# Redesigning an antibody against a Lysobacter tautomerase family protein

The target was a tautomerase family protein from Lysobacter. Its site was mainly a helix and the loop leading into it, with charged and polar side chains flanking a hydrophobic patch.

Target sequence: MAILTIDMRSGRTNEQKRRFAAAILDAVNRATGEPRENVHLIIHENPGINLVENGQHLPEIAKPVHEQ

Starting antibody Fv: VH: QVQLPESGPRLVKPSETLSLTCSVSGESINNDKVVWTWIRQHPGKGLEWIGNIDDEEEANYSPSLKTRLTISIDTSKNQFYLRLNSATAADTAVYYCARTLFIPSDDPNNEDEQDVWGQGTTVTVSS VL: DIVMTQSPLSLPVTPGEPASISCRSSQSVRVIGNIYQLDWYLQKPGQSPQLLIYLASRRVSGVPDRFSGSGSGTYFTLKISRVEAEDVGVYYCMQVFDDPHTFGQGTKVEIK

The two are predicted to dock like this:
Amino acid sequence: MAILTIDMRSGRTNEQKRRFAAAILDAVNRATGEPRENVHLIIHENPGINLVENGQHLPEIAKPVHEQ
Amino acid sequence: QVQLPESGPRLVKPSETLSLTCSVSGESINNDKVVWTWIRQHPGKGLEWIGNIDDEEEANYSPSLKTRLTISIDTSKNQFYLRLNSATAADTAVYYCARTLFIPSDDPNNEDEQDVWGQGTTVTVSS
Amino acid sequence: DIVMTQSPLSLPVTPGEPASISCRSSQSVRVIGNIYQLDWYLQKPGQSPQLLIYLASRRVSGVPDRFSGSGSGTYFTLKISRVEAEDVGVYYCMQVFDDPHTFGQGTKVEIK
């Protein structure tokens, strides 16, 4: 049994997170042969400011803004 | 065998509400592995996603339609619905309902479970 | 919105020959690694659309092996190794990464 933990930016919908989880579990199944029911996935959501990549804080997933 | 017939008025007058029903047969609409989806296709054009709703009644809407759009689900009738207020000629299209999967099934008895689409219903918005 | 751009828009084919359809996304649809939330649909004449490929490369159960999908970056390809008469129709790519979900314009495949 495996436990996967993913950290992502906050702001995605529940449907988007369910699709992400399905895609990740599919990838683990393809790479390892591990049945999906043997993999436990935990999603941690963080404000973009809490995530730093290549020396830079990530931007927030923006709420809709009038861009036109 | 899952089937998703669409039903509702085929002619809608401008400014009135476009209302459609998708009747789900062959399975319970209360299914935590799928999303119930509305898609339309304008005459001679491609496909446009309208929105979806899950078994917990969480709906997601196309932003271009969101202010006029309601998608709802009634588990006791095994149906889900589309309401699009203030219809205009631009809403003339073939409307499809569909069952779409979130997670591939690992159940050997459900290996063949696939997305299912209704046959589509033409709605014309005209005076 | 993520814009999906297909090429070609019309694809006349001879049965038995290969066919290739491309789809480009205006933004990333990448989950992680080489995993993309990009689907391919076929709408045969007079029928509802049917899903062929999901996650860019995975065939739906029952879809023939002659269909294959691939992608790199924002560029995705659907290939038919040997086109059969039953493969005619309009092919759409669709992204399900971000709301709204969006389709390409469609590629009409027909026998020449």

HC and LC denote the antibody's heavy and light chains, each numbered sequentially, and residues without a chain label belong to the target. The structures were predicted, and every statement about binding rests on their computed interfaces rather than on measurement. Each variant was compared with the parent sequence, the best design up to that point.

## 1. LC D99R

The replacement LC D99R, in CDR-L3, left predicted binding about the same. LC Asp99 had sat near the like-charged Glu15, whereas the arginine lay against Thr13 and formed a salt bridge with Glu67. LC Phe97 gained a backbone hydrogen bond to Gln16, but packing was lost between HC Phe102 and Glu15 and between LC Val31 and Ile24, perhaps cancelling the gains. The parent sequence stayed.

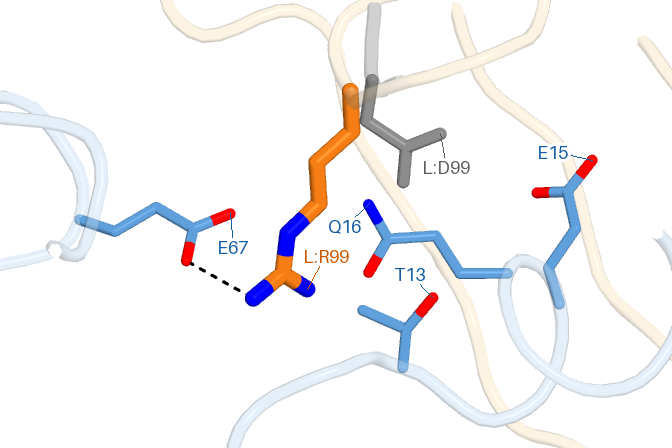
LC D99R is shown with Thr13, Glu15, Gln16 and Glu67, with the old side chain gray, the new one orange and target residues blue. Throughout, dashed lines are the polar contacts of just the one model drawn; only those that persist from model to model count as bonds in the text.

## 2. HC I103Y and LC V31D

Together, HC I103Y and LC V31D were predicted to diminish binding and were dropped. HC Ile103 in CDR-H3 had rested on Ala22, and LC Val31 in CDR-L1 on Ile24. The variant could not be placed reliably on the target. Extra bulk or a charge may have suited this nonpolar surface poorly, but neither replacement was tested alone.

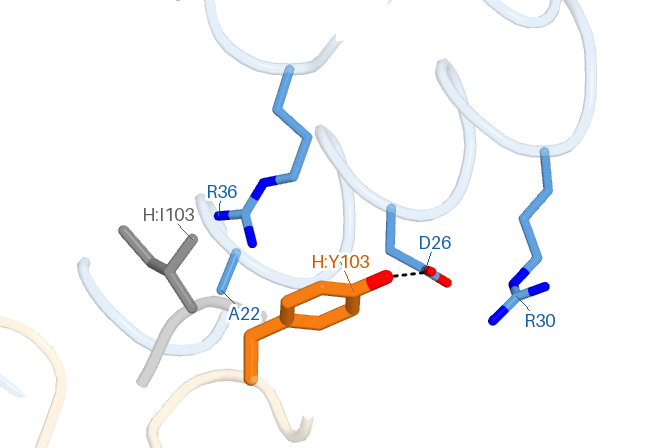
HC I103Y is shown with Ala22, Asp26, Arg30 and Arg36.

## 3. LC V96S

The predicted effect of LC V96S, in CDR-L3, was neutral, and it was not kept. Serine packed against Arg19 as valine had, and LC Phe97 picked up a backbone hydrogen bond to Arg12. The contact with Arg19 apparently did not require a hydrophobic side chain.

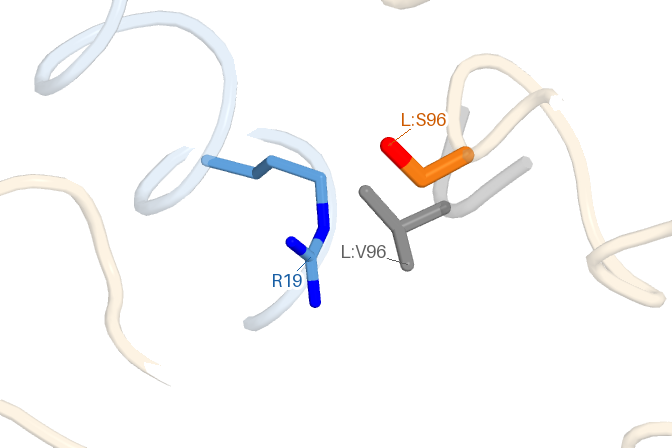
LC V96S appears beside Arg19.

## 4. LC D98Q

LC D98Q made little difference to predicted binding and was set aside. The CDR-L3 aspartate had hydrogen-bonded to Gln16, which the glutamine only grazed. HC Phe102 also lost its packing against Glu15, as did LC Gln37 and LC Phe97 against Phe20. The contacts did not explain why these losses were tolerated.

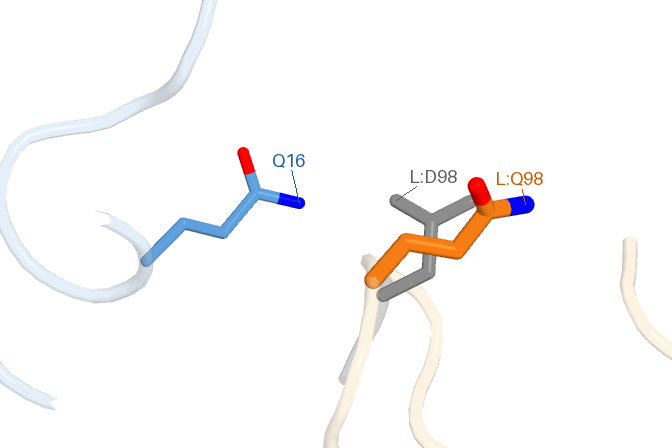
LC D98Q is drawn with Gln16.

## 5. HC V35Y

HC V35Y, in CDR-H1, had a negative predicted effect and was discarded. Valine had scarcely reached Glu15, while tyrosine packed against it and hydrogen-bonded to Arg18, and HC Ile103 gained contact with Ala23. However, HC Asp32 lost its backbone hydrogen bond to Arg18, and HC Phe102 its packing against Glu15. The larger ring probably made its contacts at its neighbours' expense.

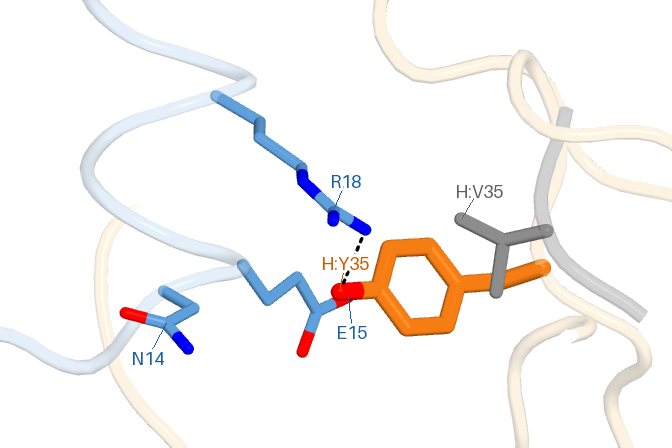
HC V35Y is shown with Asn14, Glu15 and Arg18.

## 6. LC D99N

With LC D99N, predicted binding was essentially unchanged, so the parent sequence stood. Asparagine removed the negative charge near Glu15 but only brushed that residue and Thr13. Relieving the repulsion seemed insufficient by itself.

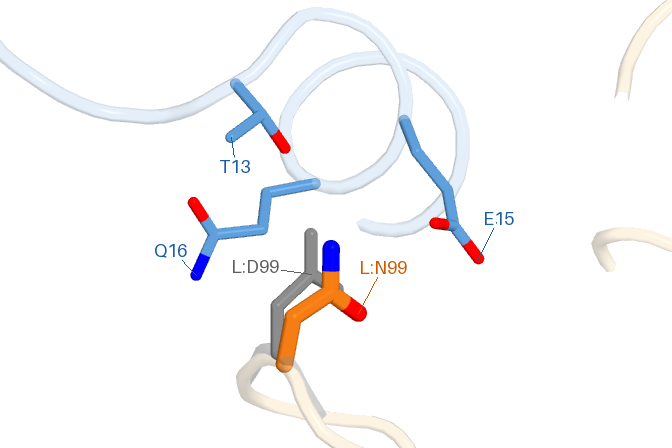
LC D99N appears with Thr13, Glu15 and Gln16.

## 7. LC R58S and LC F97S

The variant carrying LC R58S and LC F97S was predicted to diminish binding and went no further. LC Arg58 in CDR-L2 had formed a salt bridge with Asp26 and lain against Arg30 despite their like charges. LC Phe97 in CDR-L3 had packed against Phe20. No dependable model of the complex emerged. Two small serines plausibly gave up too much contact surface, though their separate costs were unknown.

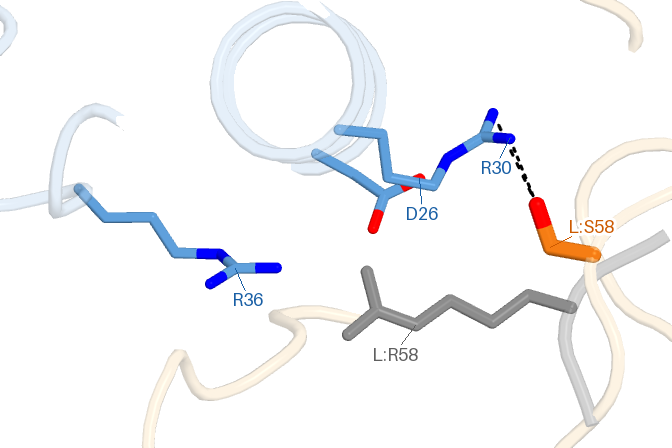
LC R58S is drawn with Asp26, Arg30 and Arg36.

## 8. HC L101Y and LC Q37L

Combining HC L101Y with LC Q37L was predicted to boost binding, and this variant became the parent sequence. In CDR-L1, LC Gln37 had hydrogen-bonded to the backbone of Arg19 and packed against Phe20. Leucine gave up that bond and packed against both residues. HC Ile103 also gained contact with Ala23, and LC Ile35 with Ile24.

In CDR-H3, HC Tyr101 touched Arg19 as lightly as the leucine before it. A nonpolar fit of LC Leu37 against the Phe20 ring and the aliphatic stem of Arg19 was an attractive explanation, but the pair had to share the credit.

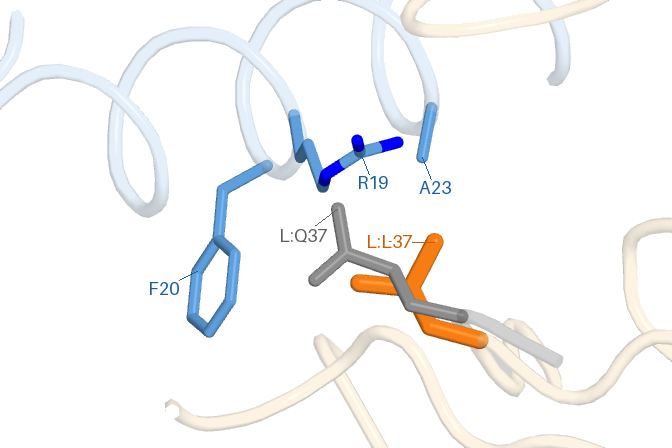
LC Q37L is shown with Arg19, Phe20 and Ala23.

## 9. LC V96I and LC D99Q

The predicted effect of LC V96I with LC D99Q was positive, and both were carried forward. Isoleucine kept valine's packing against Arg19. Glutamine exchanged the repulsion near Glu15 for hydrogen bonds to Thr13 and Glu15, and LC Phe97 gained a backbone hydrogen bond to Gln16. One methylene longer than asparagine, glutamine may have reached partners that the shorter amide could not, although its contribution was not isolated.

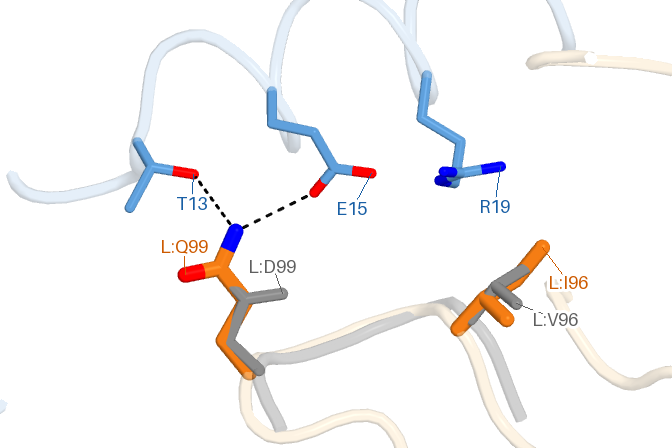
LC D99Q and LC V96I appear with Thr13, Glu15 and Arg19.

## 10. LC I96N

On its own, LC I96N was predicted to boost binding, and it entered the parent sequence. Asparagine packed against Arg19 just as isoleucine had, so the contacts offered no clear reason. An amide may have suited the surroundings of a charged arginine, but polarity alone was an unlikely answer, since serine had been neutral in the earlier background.

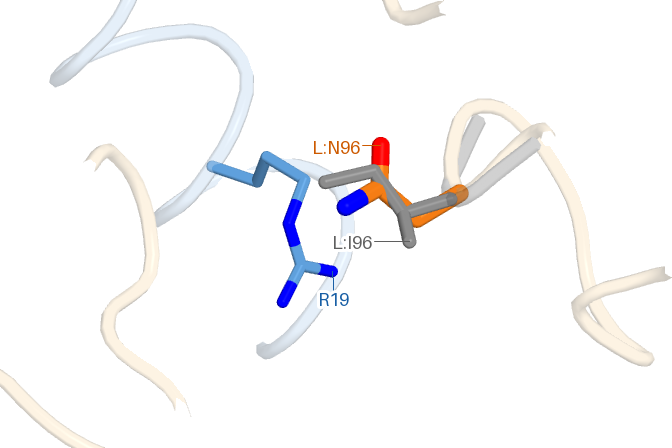
LC I96N is drawn beside Arg19.

## 11. LC L37G and LC F97K

LC L37G with LC F97K had a strongly negative predicted effect and was rejected. LC Leu37 had packed against Arg19 and Phe20, while LC Phe97 had lain on Phe20 and made a backbone hydrogen bond to Gln16. The variant had no trustworthy bound arrangement. Removing one side chain and putting a charge on the other probably dismantled the hydrophobic cover around Phe20.

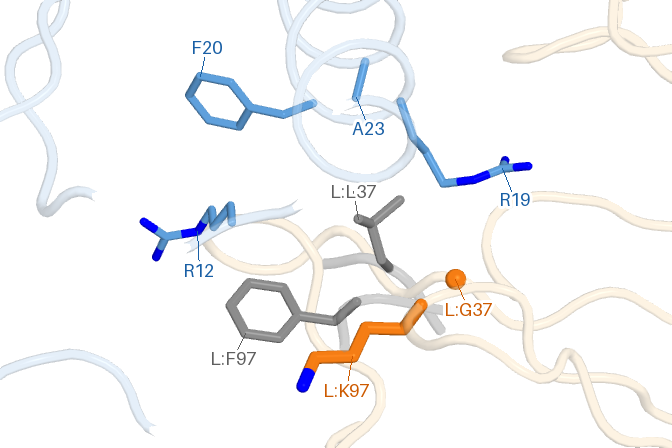
LC F97K and LC L37G are shown with Arg12, Arg19, Phe20 and Ala23.

## 12. LC L37Q and LC Y54R

Pairing the reversion LC L37Q with the framework replacement LC Y54R was predicted to diminish binding greatly, and neither was kept. Glutamine recovered its hydrogen bond to the Arg19 backbone and still packed against Arg19 and Phe20. LC Tyr54 had hydrogen-bonded to Arg30, but the arginine found no stable partner on the target. HC Phe102 also lost a backbone hydrogen bond to Arg19. The missing bonds and a new positive charge near Arg30 may have hurt, as may the loss of leucine.

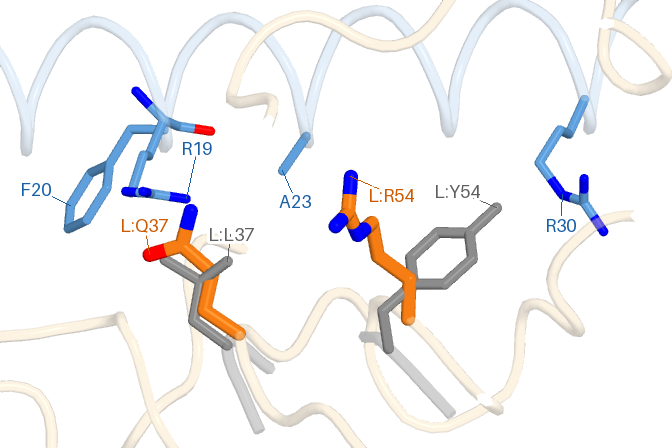
LC L37Q and LC Y54R appear with Arg19, Phe20, Ala23 and Arg30.

## 13. HC D32N

Predicted binding held steady with HC D32N, in CDR-H1, and the parent sequence was retained. Both residues made the same backbone hydrogen bond to Arg18, an interaction that would not be expected to need the side chain's charge.

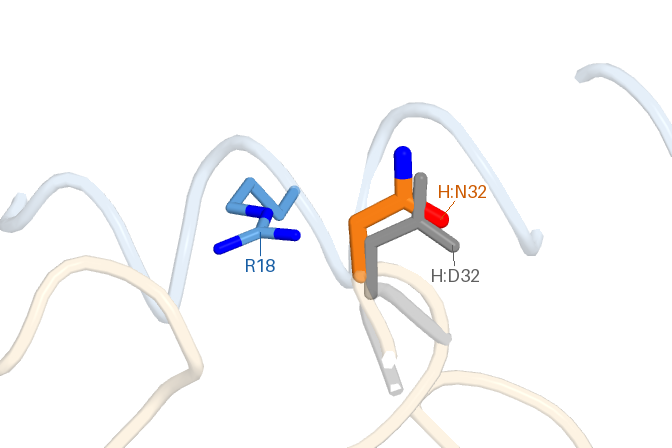
HC D32N is drawn with Arg18.

## 14. LC L55R and LC R58V

The CDR-L2 pair LC L55R and LC R58V had no appreciable predicted effect and was not adopted. LC Leu55 had only skimmed Ala23 and Asp26. Arginine there packed against Ala23 and Ala27 and formed a salt bridge with Asp26, but came close to Arg30. LC Val58 kept the packing against Arg30 while shedding the like charge. The repulsion had in effect moved between positions, which may explain why the added contacts brought no net gain.

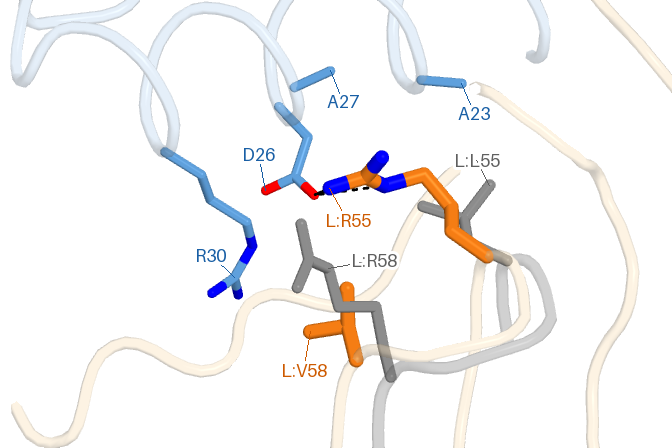
LC L55R and LC R58V are shown with Ala23, Asp26, Ala27 and Arg30.

## 15. LC D98Y

For LC D98Y the predicted effect was negative, so aspartate stayed. Tyrosine lost the hydrogen bond to Gln16 and made only glancing contact with it. Glutamine had lost the same bond without penalty in the earlier background, so the ring's bulk or hydrophobicity may have mattered more than the bond.

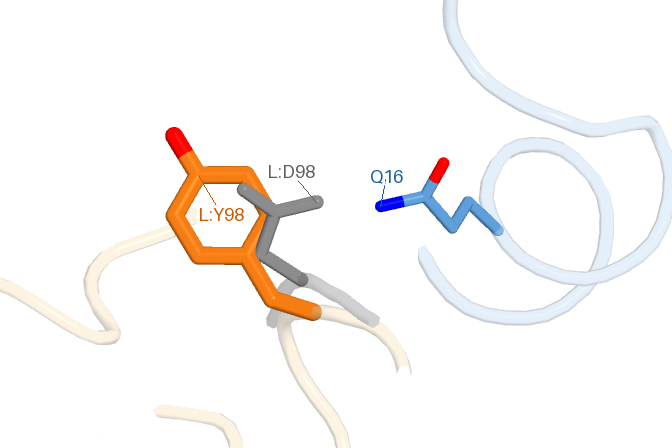
LC D98Y appears beside Gln16.

## The final design and what the target wants

The best design was variant 10, which differed from the start by HC L101Y and LC Q37L, V96N and D99Q. Its predicted binding was far better than that of the starting antibody, and its interface was modelled with moderate confidence.

Final sequence: VH: QVQLPESGPRLVKPSETLSLTCSVSGESINNDKVVWTWIRQHPGKGLEWIGNIDDEEEANYSPSLKTRLTISIDTSKNQFYLRLNSATAADTAVYYCARTYFIPSDDPNNEDEQDVWGQGTTVTVSS VL: DIVMTQSPLSLPVTPGEPASISCRSSQSVRVIGNIYLLDWYLQKPGQSPQLLIYLASRRVSGVPDRFSGSGSGTYFTLKISRVEAEDVGVYYCMQNFDQPHTFGQGTKVEIK

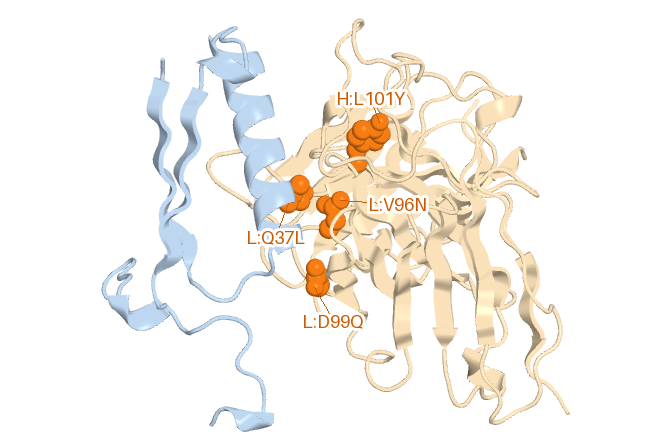
The whole final complex is shown with the target pale blue, the antibody pale orange and the side chains that differ from the start as orange spheres.

The predictions favored nonpolar cover over the middle of the helix: LC Leu37 and LC Phe97 on Phe20, LC Val31, Ile32 and Ile35 around the target's Ile24, and HC Ile103 on Ala22 and Ala23. HC Phe102 added an aromatic surface against Glu15, Arg18 and Arg19.

Toward the start of the helix they favored neutral amides in CDR-L3, with LC Asn96 against Arg19 and LC Gln99 reaching Thr13 and Glu15, although only the asparagine's benefit was shown alone. The final model also paired the acidic HC Asp54 and HC Asp55 with Arg18, and at the far end met Arg30 with a salt bridge from HC Asp106 and a hydrogen bond from LC Tyr54.

The predictions disfavored tyrosine at HC position 35 and LC position 98, along with paired replacements that put small, charged or bulkier residues in the hydrophobic cover or removed LC Leu37 and LC Tyr54 together. Arginines that added salt bridges brought no net gain. Overall, they favored an intact hydrophobic centre bordered by polar side chains that reached their partners without displacing neighbouring contacts.